The target was a type I restriction modification DNA specificity domain-containing protein from Eubacteriales.

Target sequence: MADGKLHCLDDQLSFELPEGWEWCNLSMIGTTNIGLTYRPTDITANGIMVLRSCNIVNDQIDLNDLVRVETTIRENQFAQENDILICARNGSRALVGKCALIPSLGEPASFGAFMAIYRTEYFSYIVHYLRSTFFRSVFNDGNSTTINQLTQDMLKRAIVPFPPLAEQHRIVAAIEAALYELNRIEKSLS

Starting nanobody, numbered sequentially along the chain: QVQLVESGGGLVQAGGSLRLSCAASESLSNFIRMGWFRQAPGPEREFVATIIWAFGLPYYRNSVKGRFTISRDNAKNTVYLQMNNMKPEDTAVYYCAALSLKSDSPTGGFDYWGQGTQVTVSS

Co-folded model of the target and the binder:
């Protein structure tokens, strides 16, 4: 175990890790923050953009429907390039957990109260973990399908099989190769 | 020396099901990914399905998506391909393949291949 403590997913750890890998929780390798609370009266055309659930489309940031606000924004409520934007709460439970890497936006941005960011130097690897059913089984913790919220504490305690950096790159490359094969096959079929 | 042994092939009627197994001589955790390819009469092997060992991420050729399921049993060092609602065009020799966790291949191809197992779907 990475920190010498038992984690809430002990029953879901049904396999041995490869040599050189460790179980880590997300708080060990990055930080997470809750988004900005703002009032409808804070909305303004010239304000700071606020990324919300509708701004994640097909696993990418989509800026077609933006809200901008003028209000106090704390330093940890600003998004940065390569943050992973996560839908933490949504009326539709199926949308909880959807995420996207934040690209260079060309201007300051915050994120809404129903959103979270996860900030890590390992974003290429971790974004795929967060999209996986492995991650979703971690935060369900055996609970029913009524969970419609991913809390900061749940995110911090989520465990990930964490390889050395070179193996992370190979895993990401293997994922991208598989996706490329699928896209190439689709294009060759009319 | 890694060895992959396919089994479970055979003859099945259209609409039927088969389950292929690929037993590895090592722990599945030694591989970044494993997969299934198939070769009908002709020169090219075509991708069918793959599973990335980290997180158990499956990816499928579109023509088999919804009909085929790739899975694994880490305790048995085995990867499975469950093939449902089979069609005559699924007839092929099916090959298991694996990419080593330690591979230095820049494209993420496959290091090891099995001998293949024949699957025949009768109309």
């Amino acid at each position: 175990m990475a920190d010498g403590k038992l984690h809430c997913l002990d029953d879901q750890l049904s396999f041995e890790l490869p040599e050189g890998w460790e179980w880590c929780n997300l708080s060990m390798i990055g930080t997470t923050n809750i988004g900005l609370t703002y009032r409808p009266t804070d909305i303004t055309a010239n304000g700071i953009m606020v990324l919300r659930s509708c701004n994640i489309v097909n696993d990418q940031i989509d800026l077609n429907d933006l809200v901008r606000v003028e209000t106090t924004i704390r330093e940890n409520q600003f998004a940065q390039e390569n943050d992973i934007l996560i839908c933490a709460r949504n009326g539709s439970r199926a949308l909880v957990g959807k995420c996207a890497l934040i690209p260079s936006l060309g201007e300051p941005a915050s994120f809404g109260a129903f959103m979270a960011i996860y900030r890590t130097e390992y974003f290429s690897y971790i974004v795929h973990y967060l999209r996986s059913t492995f991650f979703r089984s971690v935060f369900n913790d055996g609970n029913s399908t009524t969970i419609n919220q991913l809390t900061q504490d749940m995110l911090k305690r989520a465990i990930v099989p964490f390889p050395p950096l070179a193996e992370q790159h190979r895993i990401v490359a293997a994922i991208e190769a598989a996706l490329y094969e699928l896209n190439r096959i689709e294009k060759s079929l009319s | 020396q890694v060895q992959l042994v396919e089994s479970g092939g055979g003859l099945v009627q259209a609409g039927g099901s088969l389950r292929l197994s690929c037993a590895a001589s090592e722990s599945l955790s030694n591989f970044i990914r494993m997969g299934w390819f198939r070769q009908a009469p002709g020169p090219e092997r075509e991708f069918v399905a793959t599973i990335i060992w980290a997180f158990g991420l499956p990816y499928y050729r579109n023509s088999v998506k919804g009909r085929f399921t790739i899975s694994r049993d880490n305790a048995k060092n085995t990867v499975y391909l469950q093939m449902n609602n089979m069609k005559p065009e699924d007839t092929a020799v099916y090959y298991c393949a694996a990419l080593s966790l330690k591979s230095d291949s820049p494209t993420g191809g496959f290091d090891y291949w099995g001998q293949g197992t024949q699957v025949t779907v009768s109309s």

All structures and outcomes here were computed predictions, and none came from an experiment.

## Trial 1

The starting design, the first baseline, received Ile32Leu in CDR1 and Ser103Arg in CDR3. Ile32 had rested against target Arg170 and Ile171, while Ser103 only grazed Arg170. In this binder, the replacements reduced predicted binding and were dropped. The variant could not be placed reliably on the target. A new arginine near Arg170 may have brought charge repulsion.

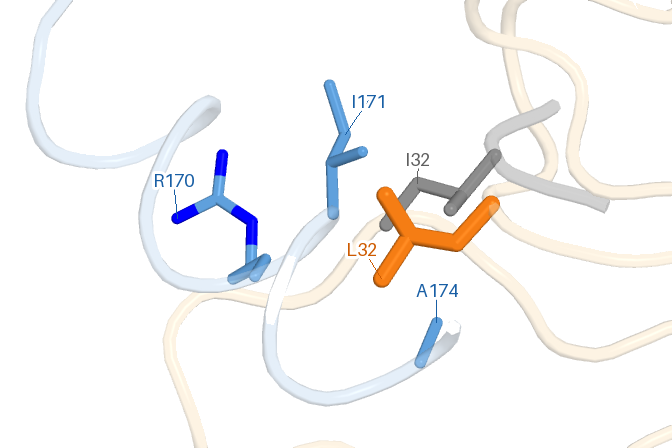
Ile32Leu near target Arg170, Ile171 and Ala174, with the old side chain gray, the new one orange and target residues blue. Throughout, dashed lines are the polar contacts of just the one model drawn; the text follows the consensus of the predictions, so the two can differ.

## Trial 2

Ala54Phe in CDR2 was paired with Gly109Glu in CDR3. Ala54 had sat against target Trp21 and Ile171, and Gly109 had no lasting contact. The variant was predicted to be a weaker binder than the baseline and was set aside. Its position on the target was uncertain. A phenyl ring may have overfilled the alanine's space, though losing the flexible glycine could also have mattered.

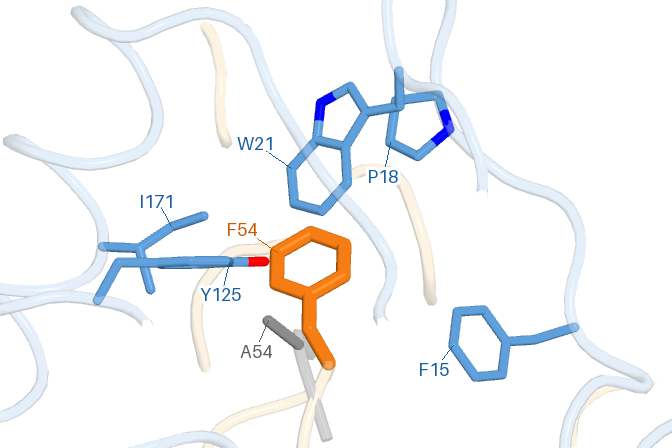
Ala54Phe among target Phe15, Pro18, Trp21, Tyr125 and Ile171.

## Trial 3

Leu101Pro and Lys102Ile changed neighboring CDR3 residues. Leu101 had touched target Pro18 and Glu167, with a backbone hydrogen bond to Arg170, and Lys102 had formed a salt bridge with Glu167. Per the model, the pair probably impaired recognition severely, so the baseline stood. No dependable binding mode emerged. Proline restricts the backbone and isoleucine cannot form a salt bridge, so both polar links may have suffered.

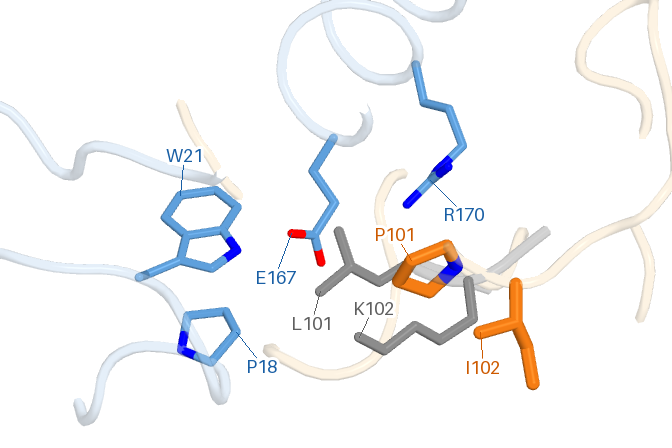
Leu101Pro and Lys102Ile, laid onto the baseline pose, near target Pro18, Trp21, Glu167 and Arg170.

## Trial 4

Arg33Tyr in CDR1 came with Trp53Tyr in CDR2. Arg33 had formed a salt bridge with target Glu181, and Trp53 had lain against Phe15, Pro18 and Trp21. The pair was a large predicted loss for binding and was discarded. The modelled complex was unreliable. Losing the charge or bringing a hydroxyl to a nonpolar patch could have been responsible.

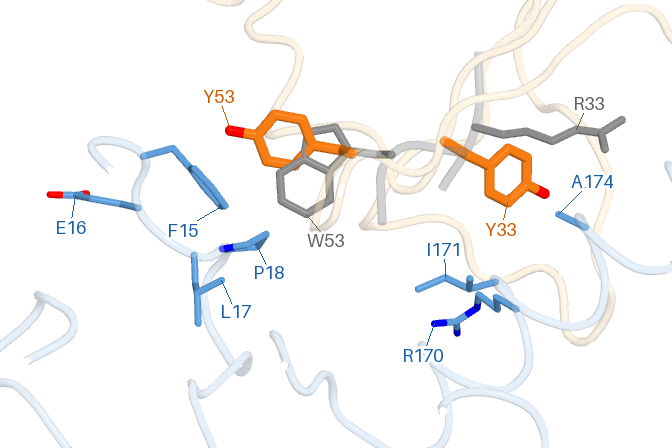
Trp53Tyr and Arg33Tyr, with target Phe15, Glu16, Pro18, Arg170 and Ala174.

## Trial 5

Ala54Asp and Phe55Thr both fell in CDR2. Ala54 had met target Trp21 and Ile171, while Phe55 had filled a pocket lined by Tyr125, His128, Tyr129, Ser132, Phe134, Val160 and Pro161. In this binder, the replacements sharply reduced predicted binding and were not kept. No trustworthy pose was found. Aspartate likely put a charge into hydrophobic surroundings, and threonine was probably too small for the pocket.

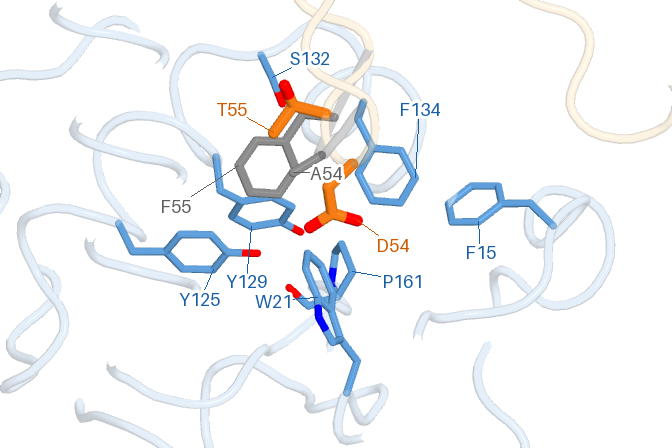
Phe55Thr and Ala54Asp, laid onto the baseline pose, near target Trp21, Tyr125, Tyr129, Phe134 and Pro161.

## Trial 6

Ser29Leu in CDR1 accompanied Phe55Tyr. Ser29 had touched target Pro18, and Phe55 had occupied the pocket around target Tyr125 and Tyr129. This variant was modelled as a weaker binder, leaving the baseline in place. Its docking was uncertain. The pocket may have had no room or partner for a hydroxyl, although the bulkier leucine could have contributed.

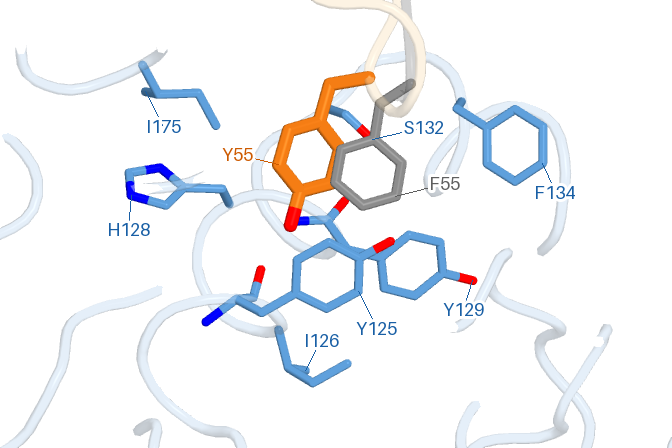
Phe55Tyr, laid onto the baseline pose, among target Tyr125, His128, Tyr129, Ser132 and Phe134.

## Trial 7

Ala54Val was combined with Leu101Phe. Ala54 had contacted target Trp21 and Ile171, and Leu101 had contacted Pro18, Glu167 and Arg170. Per the model, the pair probably enhanced recognition, and it became the baseline.

Val54 kept the alanine's partners and reached target Pro161. Phe101 settled against target Trp21 and Ile171, while binder Ile32 lost its packing on Arg170 and Ile171. Valine plausibly filled spare hydrophobic space without a ring's bulk, but its share of the gain was not isolated.

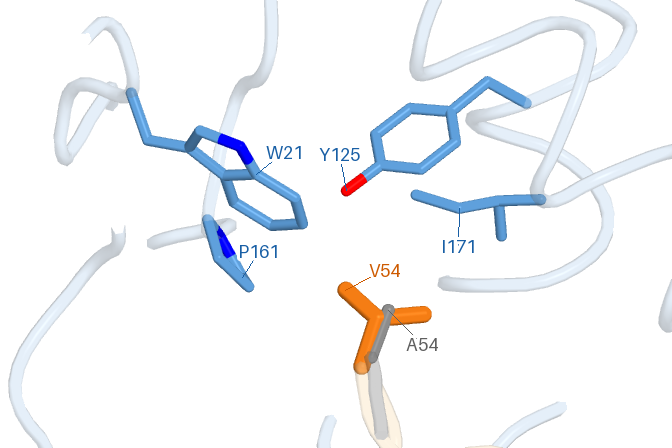
Ala54Val beside target Trp21, Tyr125, Pro161 and Ile171.

## Trial 8

Ile32Phe was tried with Thr50Trp in CDR2. Ile32 now rested on target Ala174, and Thr50 lightly brushed Ala178. Together they were a large predicted loss for binding and were rejected. The variant had no reliable placement. Big rings facing these helical alanines may have held the two surfaces apart.

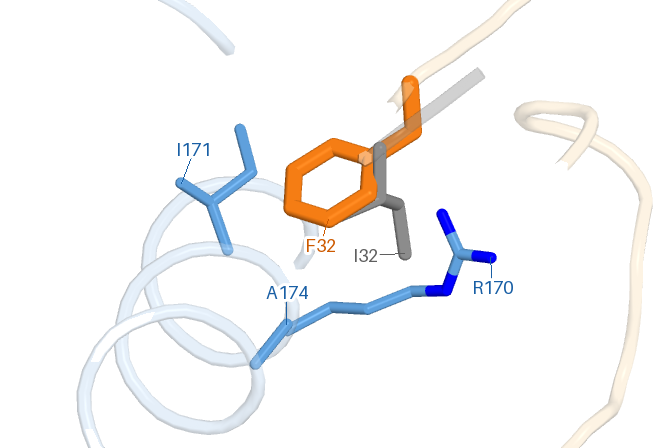
Ile32Phe near target Arg170, Ile171 and Ala174.

## Trial 9

Trp53Phe and Leu57Ile were made in CDR2. Trp53 had covered target Phe15, Pro18 and Trp21, and Leu57 had pressed against Ser132 and Ile175. In this binder, the replacements boosted predicted binding, and both entered the baseline.

Phe53 packed only on target Phe15, and Ile57 merely skimmed His128, Ser132 and Ile175. Elsewhere, binder Ile32 regained target Ile171, and binder Phe101 met target Glu167. The replaced residues' own contacts did not explain the gain, but a smaller ring may have let neighboring loops seat better.

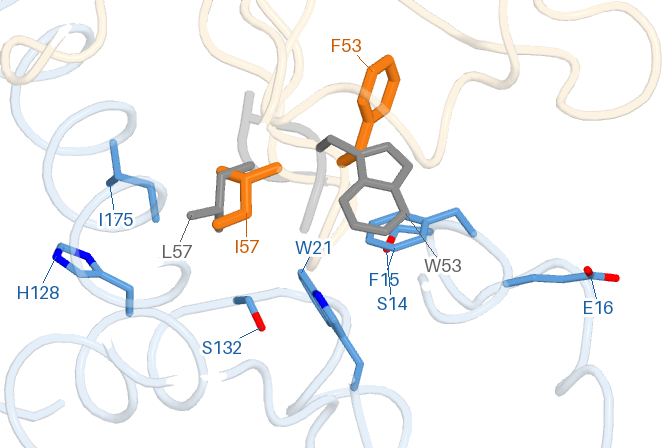
Trp53Phe and Leu57Ile, with target Phe15, Trp21, His128, Ser132 and Ile175.

## Trial 10

Phe53Tyr was paired with Ser105Asn in CDR3. Phe53 had leaned on target Phe15, and Ser105 had just reached Arg170. The variant was predicted to be a much weaker binder and was not carried forward.

Tyr53 touched target Phe15 and Pro18 and hydrogen-bonded to the Glu16 backbone, while Asn105 made no persistent contact. These contacts did not account for the loss, though both variants carrying Tyr53 had fared poorly.

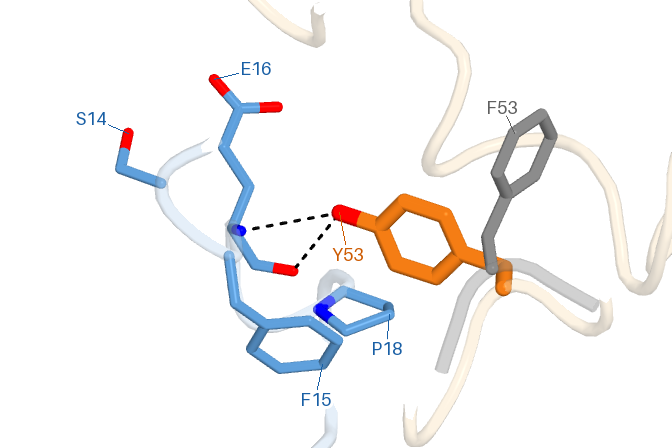
Phe53Tyr beside target Ser14, Phe15, Glu16 and Pro18.

## Trial 11

Arg33Leu came with Phe53Val. Arg33 now only grazed target Ala174, Ala177 and Ala178, and Phe53 lay against Phe15. Per the model, the pair probably impaired recognition greatly, and the baseline was retained.

Leu33 brushed only target Ala174, and Val53 had no stable contact. Binder Ser29 picked up target Pro18, but binder Ile52 lost target Ala174, and binder Phe55 lost target Val160 and Pro161. Valine was probably too short to reach Phe15, which may have loosened CDR2, though removing the arginine could also have counted.

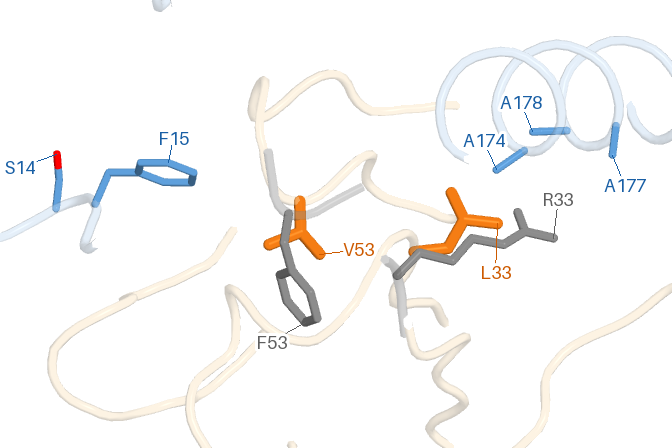
Arg33Leu and Phe53Val, with target Phe15, Ala174, Ala177 and Ala178.

## Trial 12

Val54Phe was combined with Ser103Pro. Val54 had nestled among target Trp21, Pro161 and Ile171, and Ser103 now made a backbone hydrogen bond to Arg170. The pair was a large predicted loss for binding and was dropped. No credible pose resulted. As in trial 2, phenylalanine may have crowded position 54, and proline may have distorted CDR3 beside target Arg170.

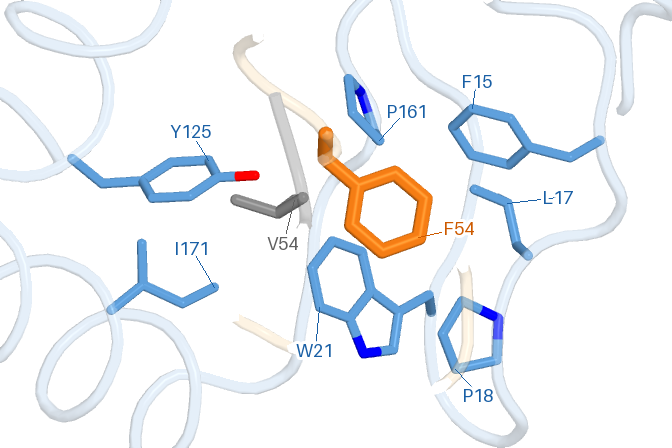
Val54Phe among target Phe15, Trp21, Tyr125, Pro161 and Ile171.

## Trial 13

Ser100Gln and Ser105Thr changed CDR3. Ser100 had made a backbone hydrogen bond to target Arg170, which Ser105 scarcely touched. In this binder, the replacements reduced predicted binding and were left behind.

Both new residues made backbone hydrogen bonds to target Arg170. Binder Ser29, Val54 and Ile57 gained packing on target Pro18, Tyr125 and Ile175, respectively, while binder Ile32 lost target Ile171. The contacts offered no clear explanation.

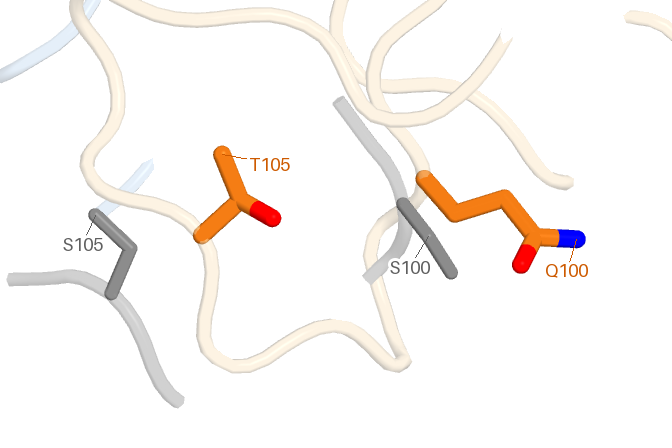
Ser100Gln and Ser105Thr, with no target residue close enough to be drawn.

## Trial 14

Tyr59Phe in CDR2 accompanied Lys102Arg. Tyr59 had lain on target Ala178 and Leu179, and Lys102 now only skirted Arg170. The variant was predicted to be about as effective a binder as the baseline, which stayed unchanged.

Phe59 kept its predecessor's contacts and added target Leu182, while Arg102 remained marginal. Binder Ser29 and Ile57 gained target Pro18 and Ile175, respectively. Preserving the ring and the positive charge probably preserved what mattered, suggesting that the tyrosine hydroxyl was dispensable.

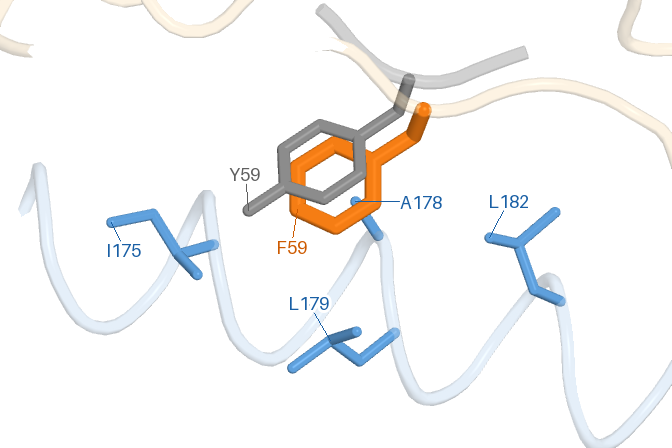
Tyr59Phe near target Ile175, Ala178, Leu179 and Leu182.

## Trial 15

Pro58Leu in CDR2 was paired with Phe101Leu, a return to the starting residue. Pro58 had no consistent target contact. Phe101 had touched target Trp21, Glu167 and Ile171, with a backbone hydrogen bond to Arg170. Per the model, the pair probably enhanced recognition, and it became the baseline.

Leu58 also stayed off the target. Leu101 traded target Ile171 for Pro18 and kept the other contacts. Binder Lys102 recovered its salt bridge with target Glu167, and binder Ile57 packed on target Ile175, though binder Ile52 lost target Ala174. Leucine may have positioned CDR3 better, or removing the proline may have relaxed CDR2.

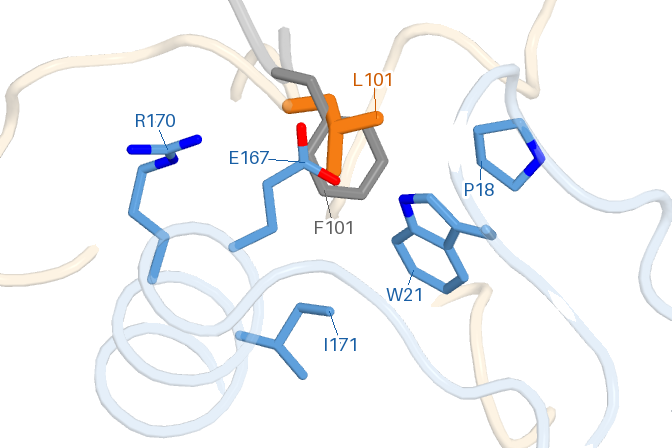
Phe101Leu among target Pro18, Trp21, Glu167, Arg170 and Ile171.

## What the predictions favored

The best design came from trial 15 and carried Trp53Phe, Ala54Val, Leu57Ile and Pro58Leu. It was predicted to bind far better than the start, with a confidently modelled interface.

Final sequence: QVQLVESGGGLVQAGGSLRLSCAASESLSNFIRMGWFRQAPGPEREFVATIIFVFGILYYRNSVKGRFTISRDNAKNTVYLQMNNMKPEDTAVYYCAALSLKSDSPTGGFDYWGQGTQVTVSS

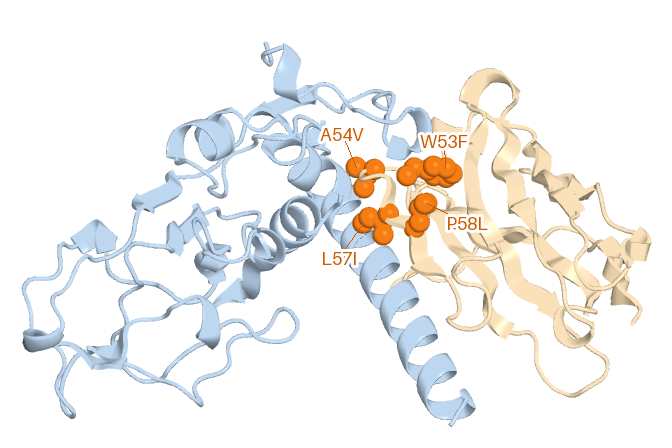
The final complex, with the target pale blue, the binder pale orange and side chains differing from the start as orange spheres.

Because replacements came in pairs, single-position preferences remained inferences. The predictions favored a hydrophobic CDR2: phenylalanine at 53 against target Phe15, a compact valine at 54 between target Trp21, Pro161 and Ile171, and phenylalanine at 55 in the pocket of target Tyr125, His128 and Tyr129. Binder isoleucines at 32, 52 and 57 covered target Ile171 and Ile175, and either tyrosine or phenylalanine at 59 suited target Ala178 and Leu179.

In CDR3, they favored leucine at 101, a positive residue at 102 near target Glu167, and backbone hydrogen bonds from 101 and 103 to target Arg170. In the framework, Phe47 met target Ile185, while Asn62 and Arg72 hydrogen-bonded to target Glu186 and the Ser14 backbone.

They disfavored variants with large rings at binder positions 32, 50 or 54, a negative charge at 54, tyrosine or small side chains at 53 or 55, proline at 101 or 103, or replacements of Arg33 or Ser105.